Designing a minibinder against a Bacteriovoracales NUDIX hydrolase

The target, a NUDIX hydrolase from Bacteriovoracales: MEKEVYKGQIIRVTEEKINGIVWERAYFPHGVIVFPITEDGKIILIEEKRPHENPPFRIKPVSGILEHHKGTPEENAQREMQEEIGYKAGILEPLMTLHGSGTINHAQHFFIARNLIHSKLPNPDGEDTIMGLKEYTLDELHEAIMTDKLKWSMSTLGMFRLIERLRSGQ

The starting binder, 69 residues long: SSDKDMDLDKYKSPDMSDEMFEQLKFLINYFKDNPEKRTDDGLGFLVFSLFDFFGLSNKQAYEVYKYLT

Modelled complex:
């Protein structure tokens, strides 16, 4: 029987004893990641304050926790777009979904957003952290990734797939 | 992707032990030899491992990724 041994606000950890061996499992929130594309083909990223990090900011895509009670991954992606950058997508294209291992229960749903329509929602969780929006040409994004100026850890494959999709669709 | 072998010696950093380098080669060759494992989740694990465990740059991880796809 799986037993919860830690429960925080974001993460919970369980243990399960099977045949004398204790197996650990971590449950992370699932997420959505969105790459909004402007009419002239630039990718919108967010500069976010991170006072506990060095440097004390990061550049990130539109992203947030997938709240399953608030709808599909697509619906969550649109909400994050409206909250973080003030647009919704006229076209929201799935790019990929990555899952964690059996030890790490997590999934990230990646989207490309096109035909952006002004539509702002309140962003109470991000009001104090978003410093601004940055627009990257595809070449600028590619250079930033390849020189390690943008590091998104577990989401790195999503970066490669975005570049490939946009170059093939040019 | 290509059937051609990649020269992996260029991914051995001065700080990488011989044992760690053998593990890097094993991991890359595992995905080369097992194309059915090159799913999104498999490649995601590979790219994560290249970067966070083996210390490859994004450029180097991309080179391995392109070799396999």

The site combined a strand of the target (M96 to H99), helical residues (I145, M146, T156, L157, M159, F160, R161 and E164) and a loop (D148, L150, K151, S153 and M154). The binder faced it with its second helix, which carried D40, D41, V47, F48, F51 and D52, and its third, which carried N58, K59, Y62, Y65 and K66.

All structures and binding effects described here were computed from models of the interface, and none was measured. Each design was compared with its parent, the best design up to that point.

Design 1. The binder with K66H was predicted to underperform the parent. K66, on helix 3, had formed a salt bridge with target E164. Histidine is shorter and mostly uncharged at neutral pH, so it was probably a poor substitute, although the variant could not be placed reliably enough to show this. K66 was kept.

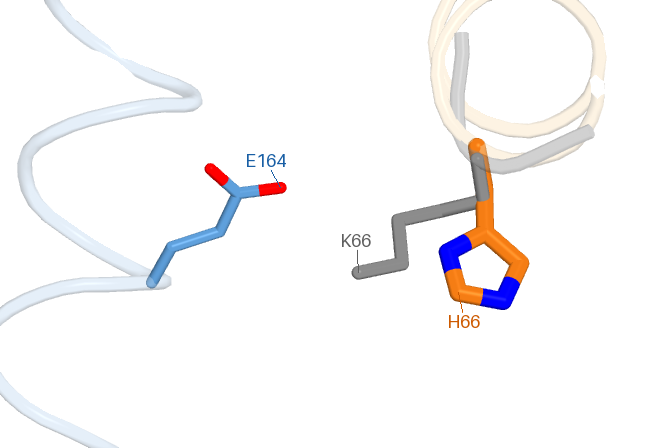
K66H beside target E164, with the old side chain in gray, the new one in orange and the target in blue. Throughout, dashed lines are the polar contacts of just the one model drawn; only those that persist from model to model count as bonds in the text.

Design 2. With Y62R installed, the binder was expected to prove far inferior. The Y62 ring on helix 3 had rested against target M146 and F160. No dependable complex emerged for the variant, but a flexible, charged side chain would plausibly cover these nonpolar residues less well. Y62 stayed.

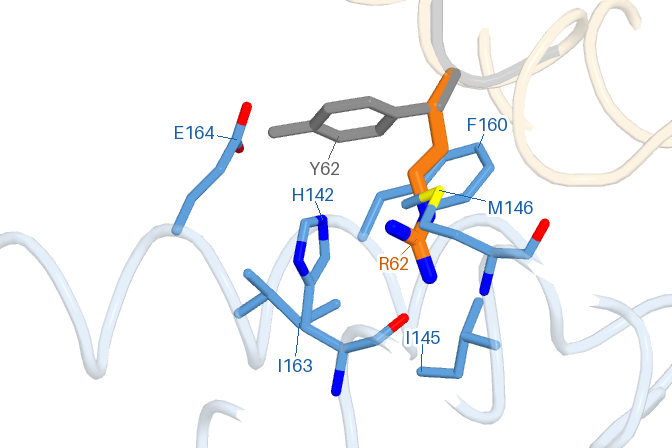
Y62R laid onto the parent's pose, with target H142, I145, M146, F160, I163 and E164.

Design 3. For variant D52N, predicted affinity was higher than the parent's. Both side chains at this helix 2 position hydrogen-bonded to target S153, and binder A61 now also touched target F160. The amide may have offered the same bond without the cost of partly burying a charge. This design became the parent.

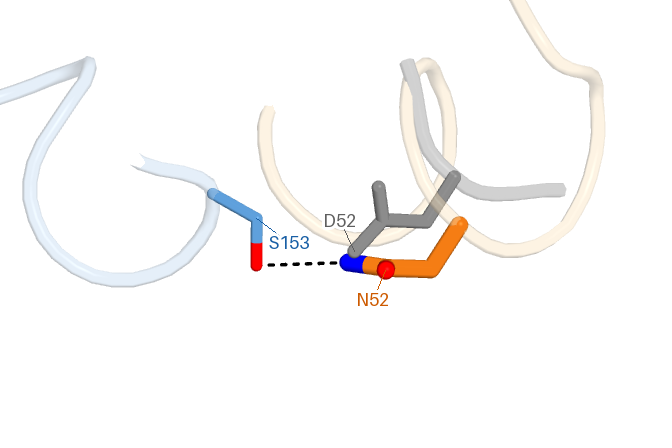
D52N beside target S153.

Design 4. Computed affinity after F51Q stood far above that of the parent. The phenylalanine on helix 2 had lain against target K151, S153 and T156, all polar residues. Glutamine kept the contact with T156 and added a hydrogen bond to it, suggesting that this spot suited a polar partner better than an aromatic ring. F51Q was carried forward.

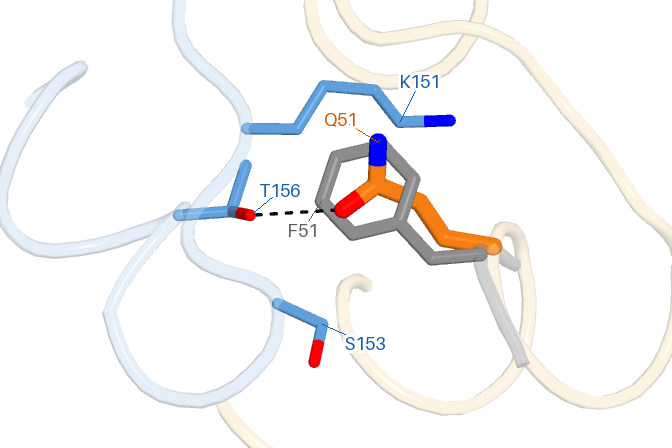
F51Q with target K151, S153 and T156.

Design 5. Once Q60E was made, the modelled interaction was preserved much as in the parent. Neither side chain at this helix 3 position engaged the target consistently, so the new charge had no evident partner. The parent was unchanged.

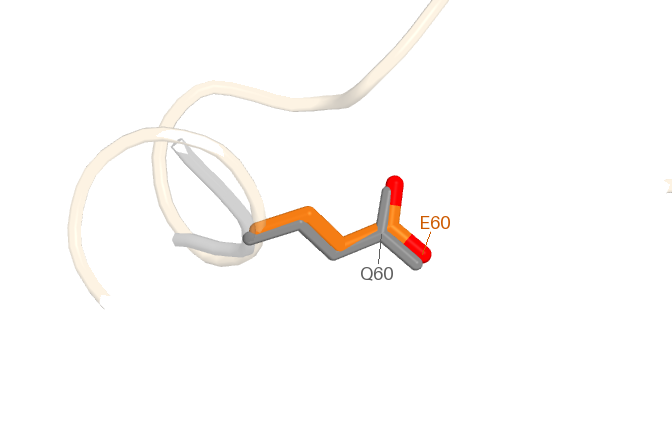
Q60E, with no target residue near enough to draw.

Design 6. With D41F, binding was predicted to be far poorer. D41, on helix 2, had sat against target H99 and hydrogen-bonded to both its backbone and its side chain. Phenylalanine can make neither bond, and lay against target G100 and S101 instead, while binder L43 settled against target L157. These new contacts apparently could not repay the loss of a polar anchor on the strand. D41 was retained.

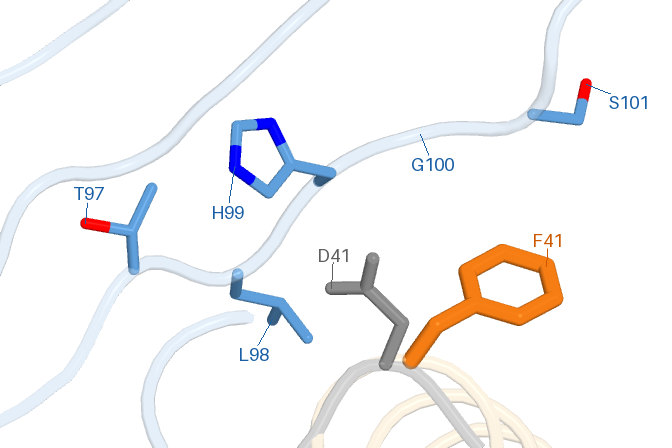
D41F with target T97, L98, H99, G100 and S101.

Design 7. The binder with M20Q was predicted to roughly match the parent. Position 20, on helix 1, had no lasting contact with the target before or after. The replacement was not adopted.

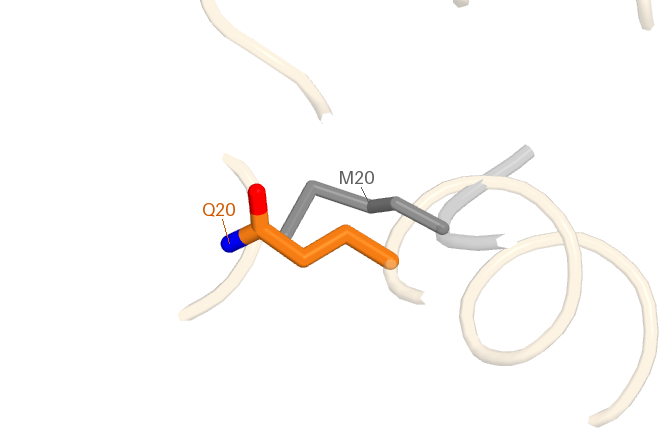
M20Q, with no target residue in range.

Design 8. With D40E installed, the binder was expected to prove inferior. Either acid at this helix 2 position formed a salt bridge with target R161, so the contacts did not explain the difference. The longer glutamate may have paid more to hold the same pairing. D40 stayed.

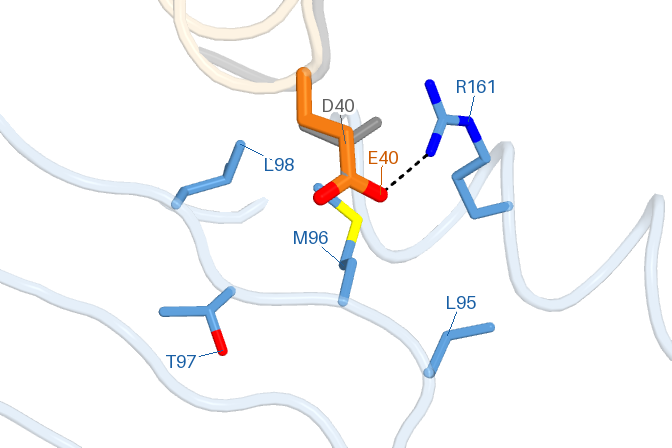
D40E with target L95, M96, T97, L98 and R161.

Design 9. For variant L43M, predicted affinity was lower. L43, on helix 2, had only grazed target L157 and R161, and methionine grazed L157 alone. So small a change in contacts left the cause uncertain, and leucine was kept.

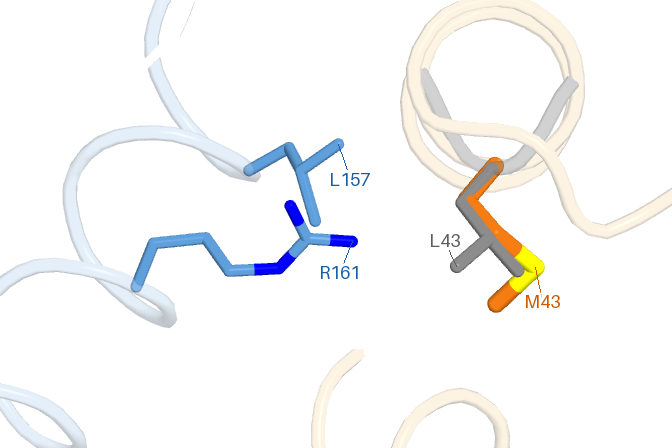
L43M with target L157 and R161.

Design 10. Computed affinity after L43D+N58L+A61L stood far below that of the parent. N58, on helix 3, had hydrogen-bonded to the backbones of target I145 and L150 and to D148. Leucine kept only the bond made through its own backbone to D148, and nestled among target I145, L150, T156, M159 and F160. D43 met target L157 and formed a salt bridge with R161, while L61 touched F160 as alanine had. Elsewhere, binder D40, K59 and Y62 gained contacts, but V47, F48 and Q51 lost their packing against target F160, M154 and T156, respectively. The loss of the N58 bonds and a shift of helix 2 were plausible causes, though no one replacement could be blamed. All three were discarded.

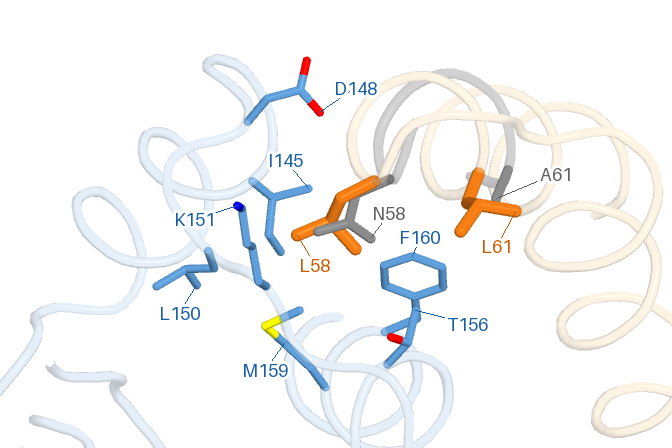
N58L and A61L with target I145, D148, L150, K151, T156, M159 and F160.

Design 11. Once L43T+F48V+N58Q was made, the predicted interaction was severely undermined. The variant had no trustworthy bound structure, so the reasons could only be inferred. Valine might have fallen short of target M154, which F48 had reached from helix 2. Glutamine might have been too long for the hydrogen bonds of N58, and threonine altered the light contact at 43. These effects could not be separated, and the parent stood.

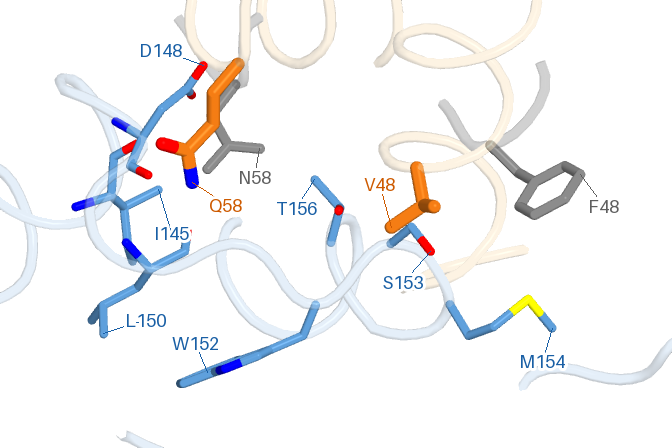
N58Q and F48V laid onto the parent's pose, with target I145, D148, L150, W152, S153, M154 and T156.

Design 12. With D33N, binding was predicted to be comparable. Neither the acid nor the amide at this helix 1 position held a contact with the target. The parent remained the same.

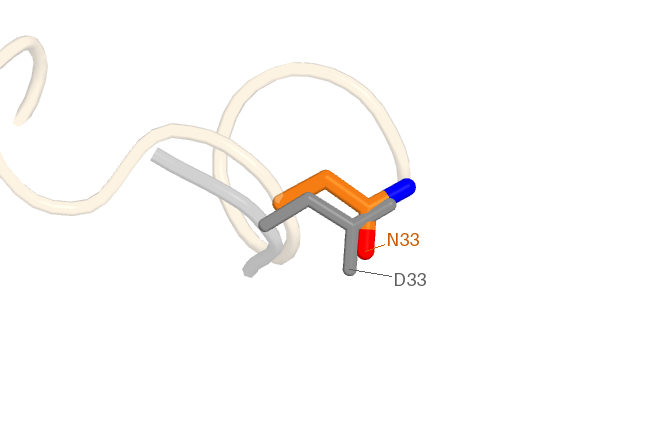
D33N, with no target residue close enough to show.

Design 13. The binder with Q51K+Y65K+K66G was predicted to underperform the parent by a wide margin, and its position on the target was uncertain. Three contacting residues had changed together. Q51 had bonded to target T156, and K66 had paired with target E164. Y65, on helix 3, had lain across target L157, F160 and E164 and hydrogen-bonded to R161 and E164. Glycine also tends to destabilize helices. Any of these changes could have contributed, and none was kept.

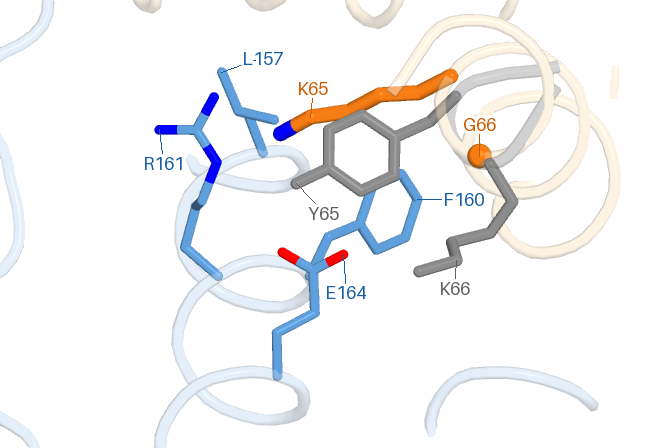
Y65K and K66G laid onto the parent's pose, with target L157, F160, R161 and E164.

Design 14. With S57E installed, the binder was expected to prove inferior. S57, in the loop before helix 3, had just brushed target D148. Glutamate pressed against that residue and brought two negative charges together, so repulsion was the likely cause. S57 was retained.

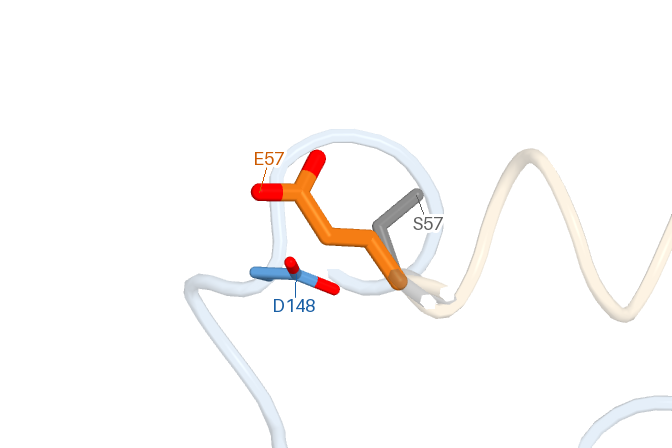
S57E beside target D148.

Design 15. For variant D33N+F53R+Q60E, predicted affinity was higher. None of the three positions made a steady contact with the target before or after, so the contacts offered no explanation. D33N and Q60E had each been about neutral alone, but F53R, on helix 2, was never tested singly, and the gain could be assigned only to the combination. All three entered the new parent.

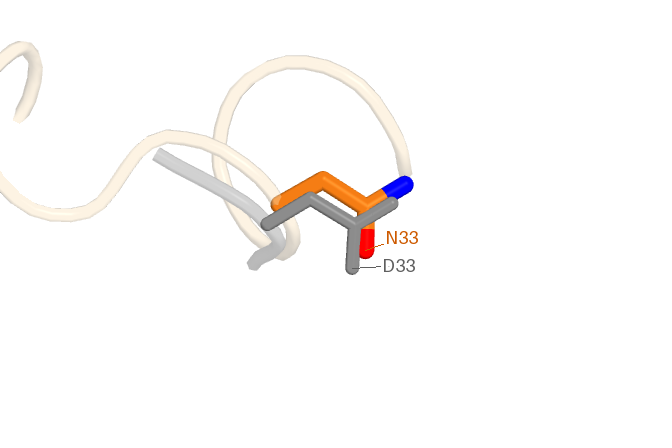
D33N, one of the three replacements, with no target residue near enough to draw.

Design 16. Computed affinity after Q51F stood far below that of the parent. The restored ring still touched target T156 but could not hydrogen-bond to it. This reversal agreed with design 4 and supported a preference for glutamine over phenylalanine here. Q51 stayed.

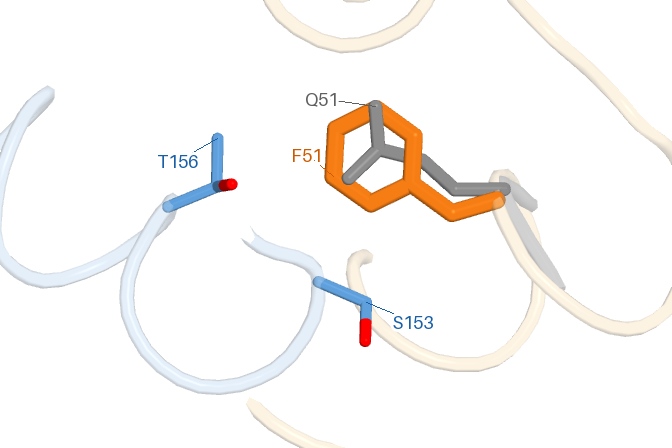
Q51F with target S153 and T156.

Design 17. Once Y65F was made, the modelled interaction was essentially preserved. Removing the hydroxyl cost the hydrogen bonds to target R161 and E164, but the ring lay against both of them as well as L157 and F160. Binder D40 also gained a contact with target M96. The ring therefore seemed to matter more than its hydroxyl. With no clear gain, Y65 was kept.

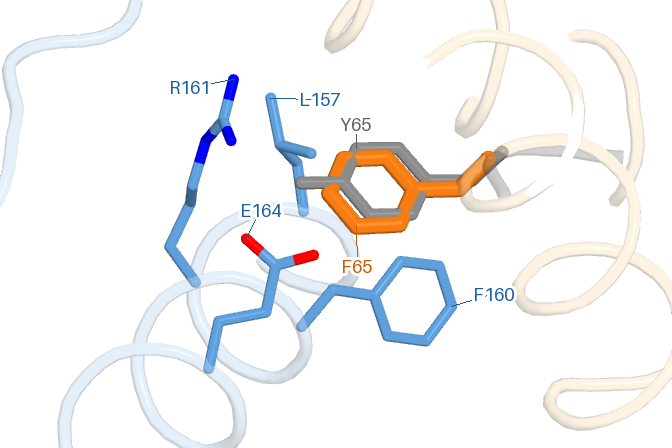
Y65F with target L157, F160, R161 and E164.

Design 18. With G44A+Q51E+K59R, binding was predicted to be poorer. On helix 2, alanine turned a marginal contact with target L98 and L157 into a firmer one, and E51 kept the hydrogen bond and packing with target T156. On helix 3, R59 met target M146 as lysine had. The contacts thus revealed no loss. Crowding at 44 or the new charge at 51 might have been responsible, but neither was isolated. The set was discarded.

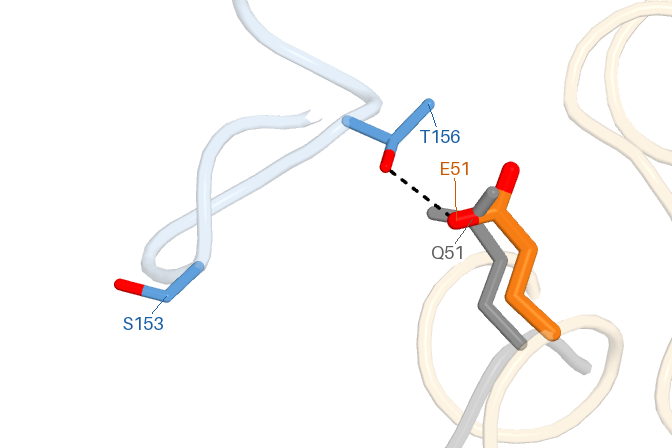
Q51E with target S153 and T156.

The best design overall was design 15, which carried D33N+F51Q+D52N+F53R+Q60E. It was predicted to bind far better than the starting binder, and its interface was modelled with confidence.

Its sequence: SSDKDMDLDKYKSPDMSDEMFEQLKFLINYFKNNPEKRTDDGLGFLVFSLQNRFGLSNKEAYEVYKYLT

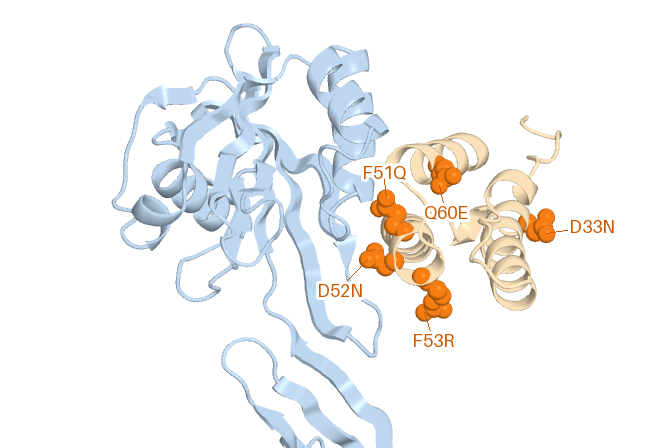
The final complex, with the target in pale blue, the binder in pale orange and the side chains that differ from the start as orange spheres.

The predictions favored a binder that covered the target's nonpolar residues while meeting its polar groups precisely. On helix 3, they favored aromatic rings at 62, against target M146 and F160, and at 65, against L157 and F160, where tyrosine and phenylalanine served about equally. Lysine at 66 paired with target E164. Asparagine at 58 bonded to target I145, L150 and D148, although it was only ever replaced alongside other residues.

On helix 2, the predictions favored aspartate at 40 for target R161, aspartate at 41 for H99 and glutamine at 51 for T156. Asparagine was preferred to aspartate at 52, although its bond to target S153 was not among the final model's steady contacts. Binder V47, F48, K59 and A61 supplied the remaining packing. The predictions disfavored phenylalanine at 41 or 51, arginine at 62, histidine at 66, glutamate at 40, methionine at 43, and glutamate at 57 beside target D148.